Binder variants against Treponema pallidum ribulose-phosphate 3-epimerase

The target is ribulose-phosphate 3-epimerase from Treponema pallidum.

Target sequence: MERSFTLAPSLLSADFSALDRALVYLEAHGAQWVHLDVMDGHFVPNLTFGAPVLRCLRSKTHLPFDVHLMVSRPADLIEDFVQAGADFLTFHIEAEVHAHRLIHAIRGRGVKVGISLVPSTPVAALSEVLPFVDLVLVMTVNPGFSGQQMIAHCLSKVSALVQMRTERGYSYMISVDGGIDCRTLPQALDAGADVIVSGSAFFSGTLRSLLCKDSSGA

Starting binder: HPLIEALFRAVGDPAEVVRLATALQARLRAEIPPGDPADLIVLELHADRVRAADGPEDARLQIAFFEFWLGRSQARRRAHQ

Predicted structure:
């Protein structure tokens, strides 16, 4: 049985000198969202890009911008990313002690809000904010670098979030990010992921052979 | 879509853009299966961007983006059925 999902390729694996061409590639190869990994060098030991890059890209694609803030002070950046055209703004529960307040500030700007957790953070840490978020991002690798193997234990969090959503009548989508390729994609979907973030496997074309199979076999 | 065509004609009238985008969202919501939360969220997002558009050029862009998404969303649904 095929299960539908949202494909959100990460620009982290793209050629940063030609991001406009990366967007053309995404649209041609089945992308539904653009995943934008923002790293500040403090929450994770890497630096990527900020709102100015999004502003350059906003008018070049109809695709939603799925912004992932891997930053120590997400509250300081909300206005910049809203103005740059973010459609989803996801921040880490580990970075903000006033997560409830920040969630409502983001929603008040008319942007969809996400909450993310690293491998060491249990789903229970989200329980008080789950009714208010549009997206939960389960990191299946330790954030900061591309090309890592998926930590399969993290998929148990996806299953738990599905169960809580069903039992409590919540409506958030569940996204996974980290080590998704042709072998791990079925595992993530079986666990109940709705949104699939993929970097190097998408750009190498390996994941695309699974995703681009359609009804030609009837 | 007739409401998409009406939106393009209305870009100079923000109140009419708001009204037509709301009507379009309501009609498209009825066509999306209840178990497809991703399309429901993105539908709302496009309708909101059209309603909040800043001037006729921005409205034209947001309506065009809405139309592109709609065509691809419908094609994906047909391919799965």
């Amino acid at each position: 049985m095929e299960r539908s999902f949202t494909l959100a390729p990460s620009l982290l694996s793209a050629d940063f000198s030609a991001l406009d061409r990366a967007l053309v590639y995404l649209e041609a190869h089945g992308a539904q969202w653009v995943h934008l990994d923002v790293m500040d060098g403090h929450f994770v030991p890497n630096l990527t890009f900020g709102a100015p890059v999004l502003r350059c890209l906003r008018s070049k694609t109809h695709l939603p911008f799925d912004v992932h803030l891997m930053v120590s002070r997400p509250a300081d950046l909300i206005e910049d990313f809203v103005q740059a055209g973010a459609d989803f703004l996801t921040f880490h529960i580990e970075a903000e002690v006033h997560a409830h307040r920040l969630i409502h500030a983001i929603r008040g700007r008319g942007v969809k809000v996400g909450i993310s957790l690293v491998p060491s953070t249990p789903v229970a840490a989200l329980s008080e904010v789950l009714p208010f978020v549009d997206l939960v991002l389960v990191m299946t690798v330790n954030p900061g670098f591309s090309g890592q193997q998926m930590i399969a234990h993290c998929l148990s969090k996806v299953s738990a979030l599905v169960q809580m959503r069903t039992e409590r009548g919540y409506s958030y989508m569940i996204s996974v990010d980290g080590g998704i390729d042709c072998r791990t994609l079925p595992q993530a979907l079986d666990a109940g992921a709705d949104v699939i973030v993929s970097g190097s496997a998408f750009f190498s074309g390996t994941l695309r052979s699974l995703l681009c199979k359609d009804s030609s076999g009837a | 879509h007739p409401l998409i065509e009406a939106l393009f004609r209305a870009v100079g009238d923000p109140a009419e853009v708001v009204r037509l985008a709301t009507a379009l969202q309501a009609r498209l919501r009825a066509e999306i299966p209840p178990g497809d939360p991703a399309d429901l969220i993105v539908l709302e997002l496009h309708a909101d961007r059209v309603r909040a558009a800043d001037g006729p050029e921005d409205a034209r862009l947001q309506i065009a983006f809405f139309e592109f998404w709609l065509g691809r969303s419908q094609a994906r649904r047909r391919a799965h059925q």

All structures here are models, and every effect on binding is computed from them rather than measured.

1. R76→Q/A79→N in the binder probably lowers predicted affinity, so the starting design remains the incumbent, the best so far. Both positions are on helix 4, where R76 only grazes target Q32 and A79 has no regular partner. The mutant cannot be placed reliably on the target, and such sparse contacts do little to explain why.

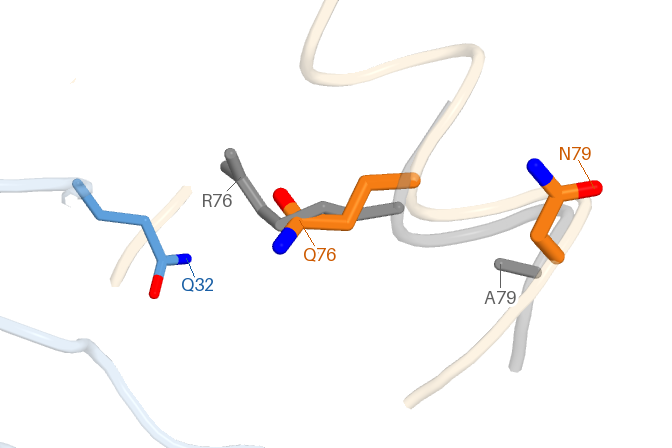
R76→Q/A79→N near target Q32, with old side chains in gray, new ones in orange and target residues in blue. In every panel, a dashed line is a polar contact in that particular model; the description keeps to bonds found in a majority of the models.

2. H46→F/F65→H is disfavored by the calculation. In the incumbent, H46 on helix 3 just reaches target H62, while F65 on helix 4 lies against target S59, T61 and H62. A smaller, more polar ring at 65 might weaken that packing, but the mutant has no dependable binding mode and either mutation could be responsible.

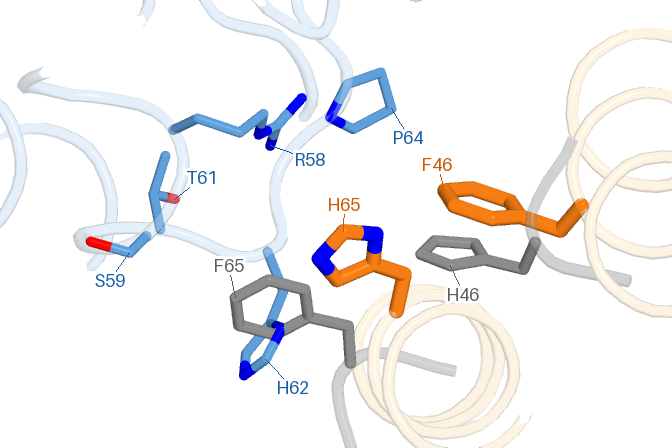
H46→F/F65→H beside target S59, T61, H62 and P64.

3. P37→R/F68→K brings a large predicted gain and becomes the incumbent. P37 on helix 3 has no consistent contact, whereas R37 packs against target R165 and M173, despite sharing a positive charge with R165. On helix 4, K68 keeps the contact that F68 makes with target H62 and adds a salt bridge to target E27. Lysine plausibly suits this spot because its carbon chain can pack while its tip pairs with the acid. Binder R72 also gains packing on target H62. Neither mutation can be credited alone.

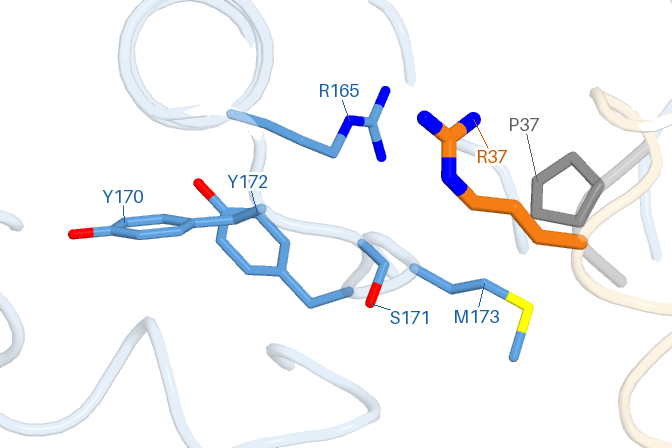
P37→R with target R165, S171, Y172 and M173.

4. With R49→H/F65→N, predicted affinity decreases sharply. The incumbent's R49, on helix 3, sits near target R58 but forms a salt bridge with target D87 and a hydrogen bond to the backbone of target G85. Histidine is shorter and mostly neutral, and asparagine at 65 lacks the broad ring that covers target S59, T61 and H62. Weakening both patches may be why no reliable pose emerges.

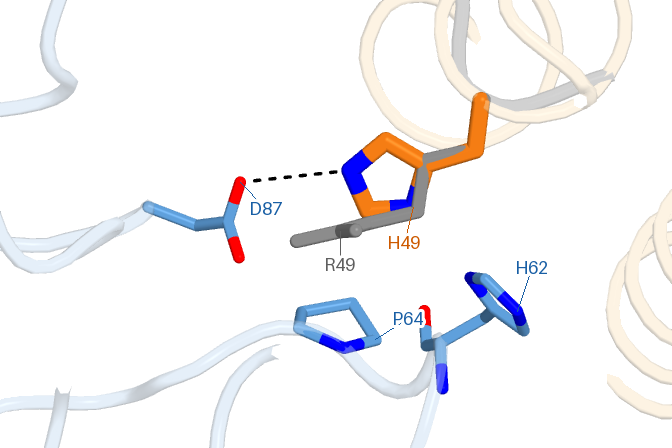
R49→H near target H62, P64 and D87, with the old binder superimposed on the new pose.

5. The predicted effect of R37→T/R49→Y is strongly negative. The mutant gives up the arginine that reaches target R165 and M173, along with the one that pairs with target D87. Its placement is too uncertain to assign new contacts. As in mutant 4, the loss is consistent with position 49 needing a positive charge, though neither mutant changes that position alone.

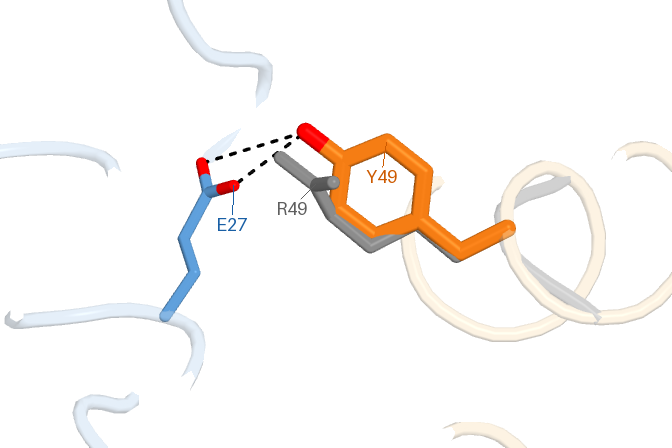
R49→Y and target E27, with the old binder overlaid on the new pose.

6. A38→N/F65→H gives a slight predicted gain, and both mutations are carried forward. A38 on helix 3 only skims target T6, W33 and M173. N38 packs against target T6 and hydrogen bonds to target Q32 and W33, a fitting role for an amide that can both donate and accept. H65 keeps the same partners as F65, and binder R76 gains a hydrogen bond to target Q32. The new polar contacts are the likelier source of the gain, and histidine at 65 is evidently tolerated in this background.

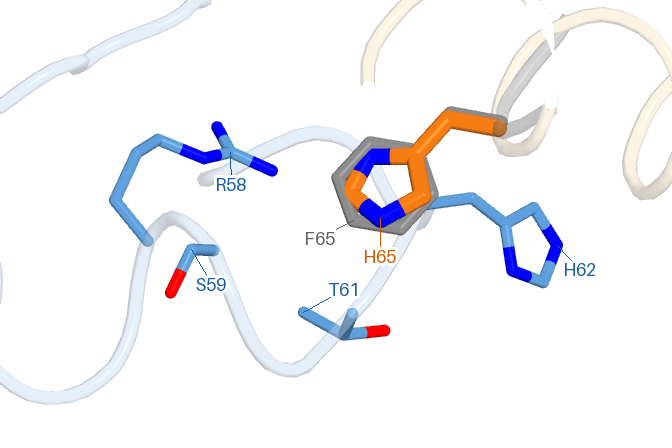
F65→H against target R58, S59, T61 and H62.

7. N38→V/L45→Y/A79→H produces a large predicted loss, and the binder adopts a different pose. Position 38 trades its hydrogen bonds to target Q32 and W33 for packing on target R3, S4 and L189. Position 45 on helix 3 moves from target P64, D87 and K112 to P186 and Q187, while binder H79 finds no lasting partner. Losing the amide, adding a bulky ring, or both may make the original site a poorer fit.

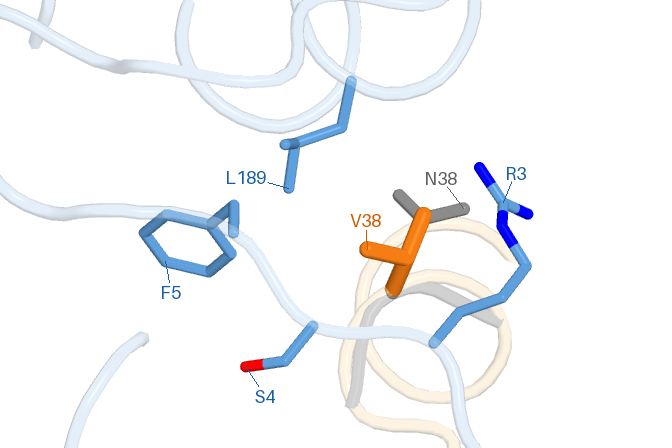
N38→V near target R3, S4 and L189, with the old binder aligned to the new pose.

8. Predicted affinity decreases with R37→W/W69→S. W37 leaves target R165 and spreads over target T6, W33, M173, D194 and V195, while position 69 on helix 4 stays at the fringe of target H62. New hydrogen bonds form to target T61 and H62, but binder N38 loses its packing on target T6 and its bond to Q32, and binder I41 loses target K112. The large indole may gain its contacts at its neighbors' expense.

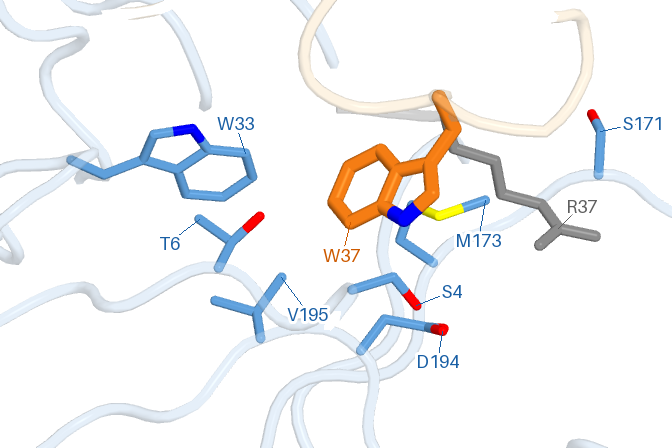
R37→W among target T6, W33, M173, D194 and V195.

9. R72→S/A79→I/H80→N leaves predicted affinity about the same, and the incumbent stays. R72 on helix 4 hydrogen bonds to the backbone of target E27 and rests against target E27 and H62, whereas S72 hardly reaches H62. N80 gives up the packing of H80 on target M1 and E2, and I79 has no regular contact. Binder N38 picks up target M173. The lost contacts seem either modest in value or compensated here.

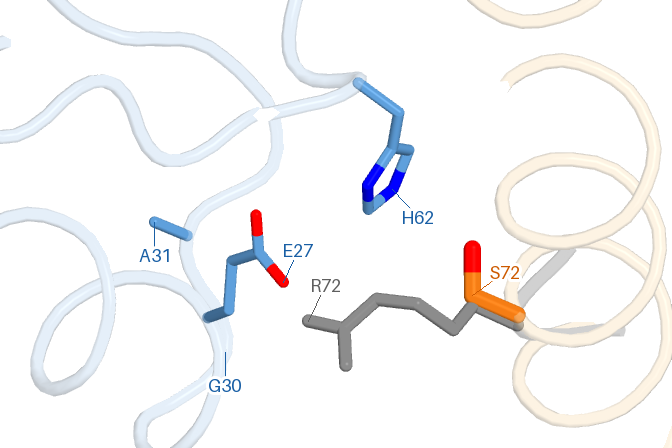
R72→S beside target E27, A31 and H62.

10. The calculation strongly disfavors R37→W/R72→S/R76→H. W37 again covers target W33, M173, D194 and V195, S72 loses the bond to target E27, and H76 loses the bond to target Q32. Binder N38 also lets go of Q32, and binder I41 and L45 both come off target K112, although binder W69 gains packing on target H62. Since S72 is tolerated in mutant 9, suspicion falls on the other mutations or on the combination.

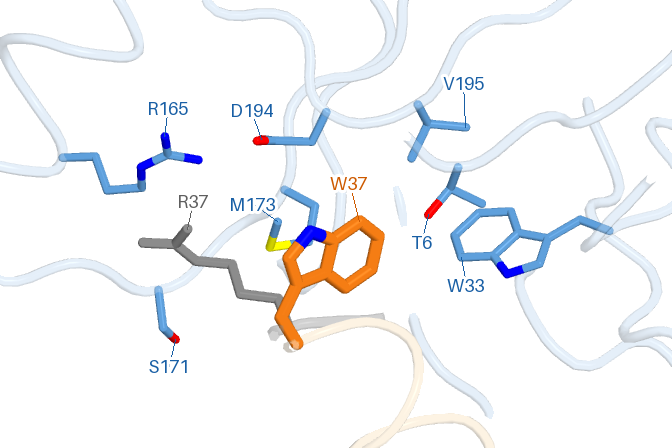
R37→W with target W33, R165, M173, D194 and V195.

11. L45→I/H65→R/A79→R is roughly neutral in the calculation and is not kept. I45 retains target D87 and K112 and exchanges target P64 for F88, a conservative hydrophobic swap. R65 hydrogen bonds to the backbone of target S59 and still meets target H62, but brings its charge close to target R58. R79 merely brushes target K213. Elsewhere, binder I41 gains target D134 while binder L61 loses target S59, among other shifts that may cancel out.

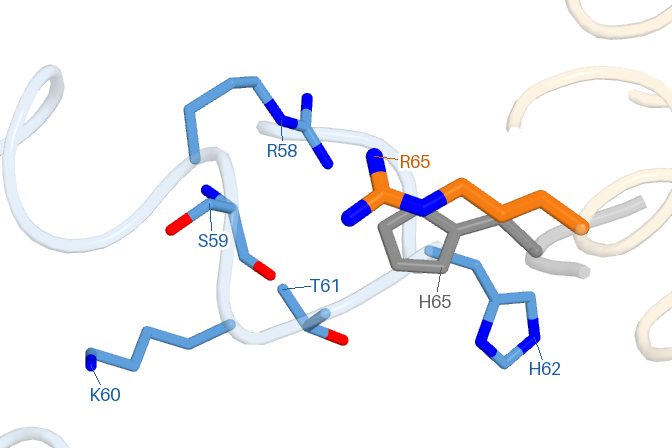
H65→R near target R58, S59, T61 and H62.

12. A large predicted loss follows from L45→R/H65→N/R72→N. The pose changes, and R45 forms a salt bridge with target D87 while approaching the like charge of target R58. Neither N65 nor N72 holds a steady contact, so the short amides probably leave helix 4 poorly anchored around target H62. The new salt bridge does not appear to make up for that.

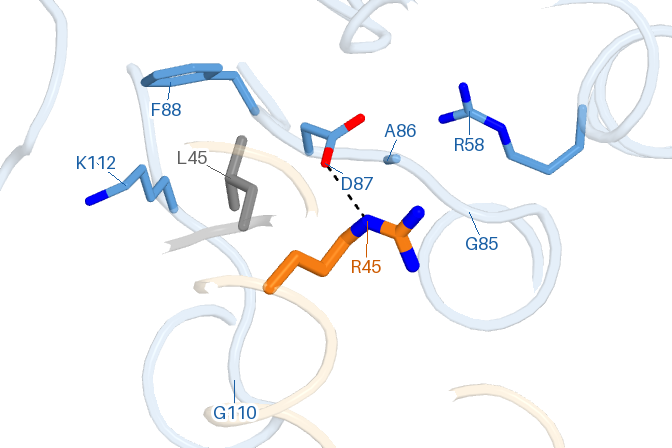
L45→R among target R58, G85, D87 and K112.

13. For N38→Y/R72→N, predicted affinity decreases steeply. Y38 lies against target T6, Q32, W33 and M173 and bonds to the Q32 backbone, but the hydrogen bond to W33 is gone. N72 falls short of target E27, and binder R76 loses its bond to target Q32. The extra aromatic packing seems a poor substitute for the incumbent's polar network.

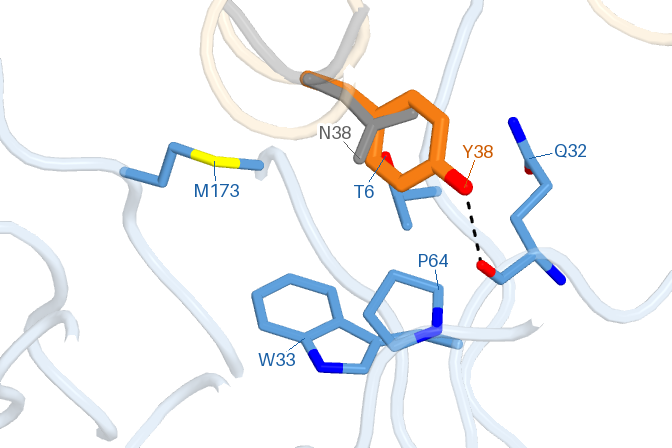
N38→Y with target T6, Q32, W33 and M173.

14. R37→T/R72→L has a negative predicted effect. T37 keeps target M173 but no longer reaches R165, and L72 has no side-chain donor for the backbone of target E27. Binder L45 also loses target K112, and binder R76 its bond to target Q32. Any relief from separating the like charges at binder 37 and target R165 is apparently outweighed.

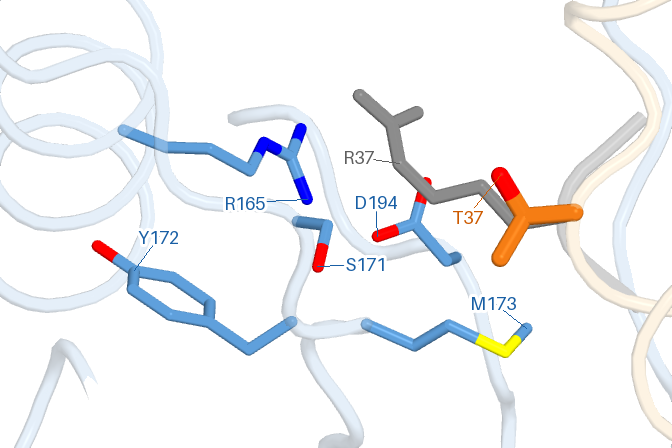
R37→T beside target R165, S171 and M173.

15. L61→A/R72→Y is disfavored by the calculation. Y72 looks well seated, bonding to the backbones of target E27 and A31 and packing against both, as well as target H62 and L63. However, A61 on helix 4 lacks the reach of leucine toward target S59, binder H65 loses target T61, and binder N38 and R76 both lose their bonds to target Q32. These scattered losses may exceed the local gain.

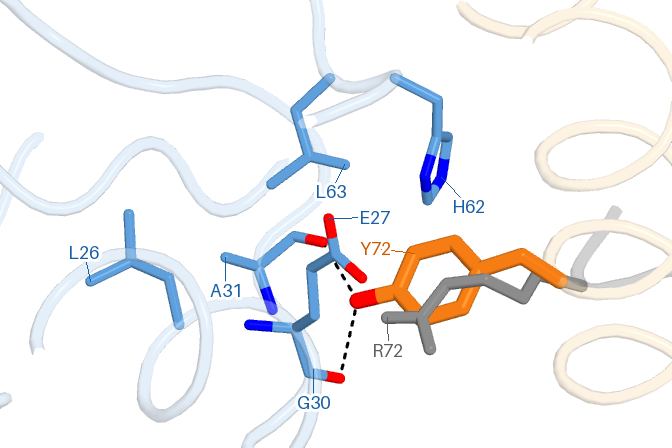
R72→Y against target E27, A31, H62 and L63.

16. R72→N/R76→S results in a predicted loss. N72 hydrogen bonds to target H62 instead of the E27 backbone, and S76 no longer engages target Q32. Binder N38 loses its own bond to Q32, while binder R37 shifts from target R165 to S171. Both replacements are polar, but they probably lack the length to preserve the original arrangement.

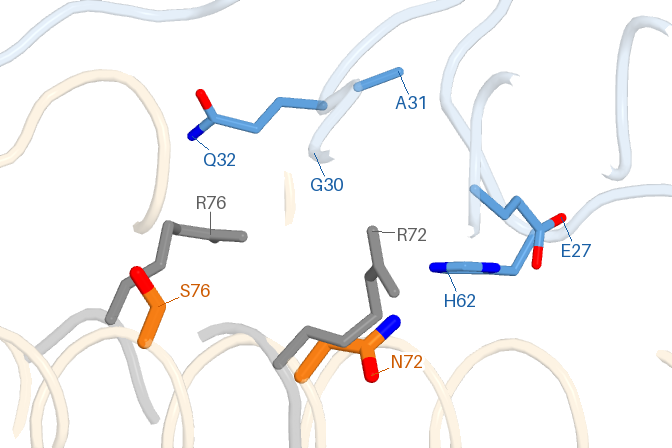
R72→N/R76→S near target E27, Q32 and H62.

17. Predicted affinity increases with L45→I/H65→F/H80→R, which becomes the incumbent. I45 sits against target D87, F88 and K112, and binder I41 adds target D134. F65 covers the same target S59, T61 and H62 as histidine does, while R80 gives up target M1 and E2 for a glancing contact with S4. Better hydrophobic packing is a reasonable inference, but I45 also appears in the neutral mutant 11, and no single mutation is isolated.

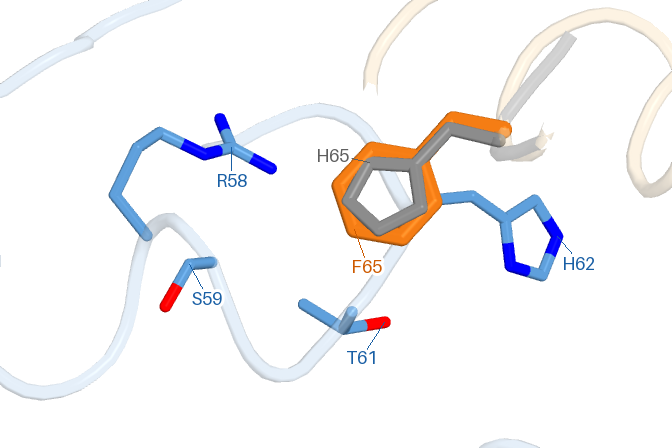
H65→F with target R58, S59, T61 and H62.

18. A52→K/F65→H makes no appreciable predicted difference, so the incumbent holds. A52 on helix 3 has no regular partner, and K52 only grazes target R109 and G110. H65 again keeps target S59, T61 and H62, supporting the idea that either ring fits. New contacts from binder R76 and A79 to the target's C-terminal tail bring no evident net benefit.

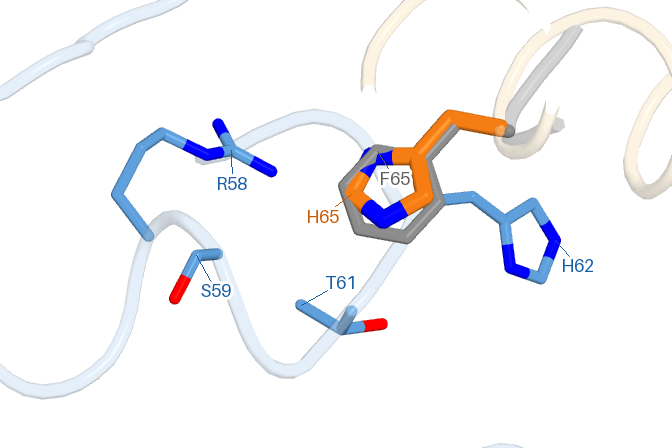
F65→H alongside target R58, S59, T61 and H62.

19. With I41→M/G55→S/A64→R, predicted affinity is essentially unchanged, and the mutant is not adopted. M41 keeps target F88, K112 and D134 and adds M173, suggesting that this helix 3 position accepts another hydrophobic chain of similar size. Binder N38 gains target M173, and binder R80 a hydrogen bond to target S4. Position 55 in a loop and position 64 on helix 4 make no steady contact before or after.

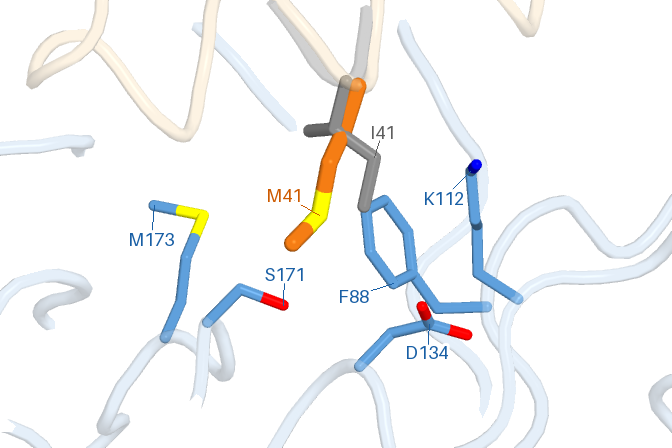
I41→M among target F88, K112, D134 and M173.

The best design overall is mutant 17, a large predicted gain over the start with a confidently modelled interface. It carries P37→R/A38→N/L45→I/F68→K/H80→R, with position 65 back at its original phenylalanine.

Final binder: HPLIEALFRAVGDPAEVVRLATALQARLRAEIPPGDRNDLIVLEIHADRVRAADGPEDARLQIAFFEKWLGRSQARRRARQ

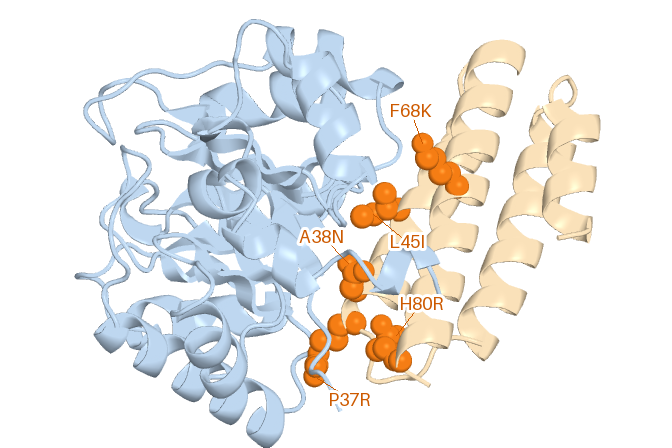
The final complex, with the target in pale blue, the binder in pale orange and side chains that differ from the start as orange spheres.

The predictions favor a binder that engages this target with two helices. On helix 3, they favor medium-sized hydrophobic residues at 41 and 45 against target F88 and K112, a long arginine at 37 over target R165 and M173, and a compact amide at 38 bonding to target T6, Q32 and W33. Binder R49 supplies a positive partner for target D87. Binder V42 meets target P64 and binder E44 pairs with target K112, although neither position is varied.

On helix 4, the favored pattern is leucine at 61 against target S59, a phenylalanine or histidine ring at 65 over target S59, T61 and H62, and lysine at 68 paired with target E27. Arginines at 72 and 76 reach the backbone of target E27 and target Q32, respectively, though serine at 72 is tolerated in one combination.

The calculations disfavor mutants with tryptophan or threonine at 37, valine or tyrosine at 38, tyrosine or arginine at 45, asparagine at 65, or a replacement for R49, and lost hydrogen bonds to target Q32 are a recurring warning sign. Because every mutant changes several residues, these are predicted trends across combinations, and they favor preserving the network across both helices over adding contacts at any one position.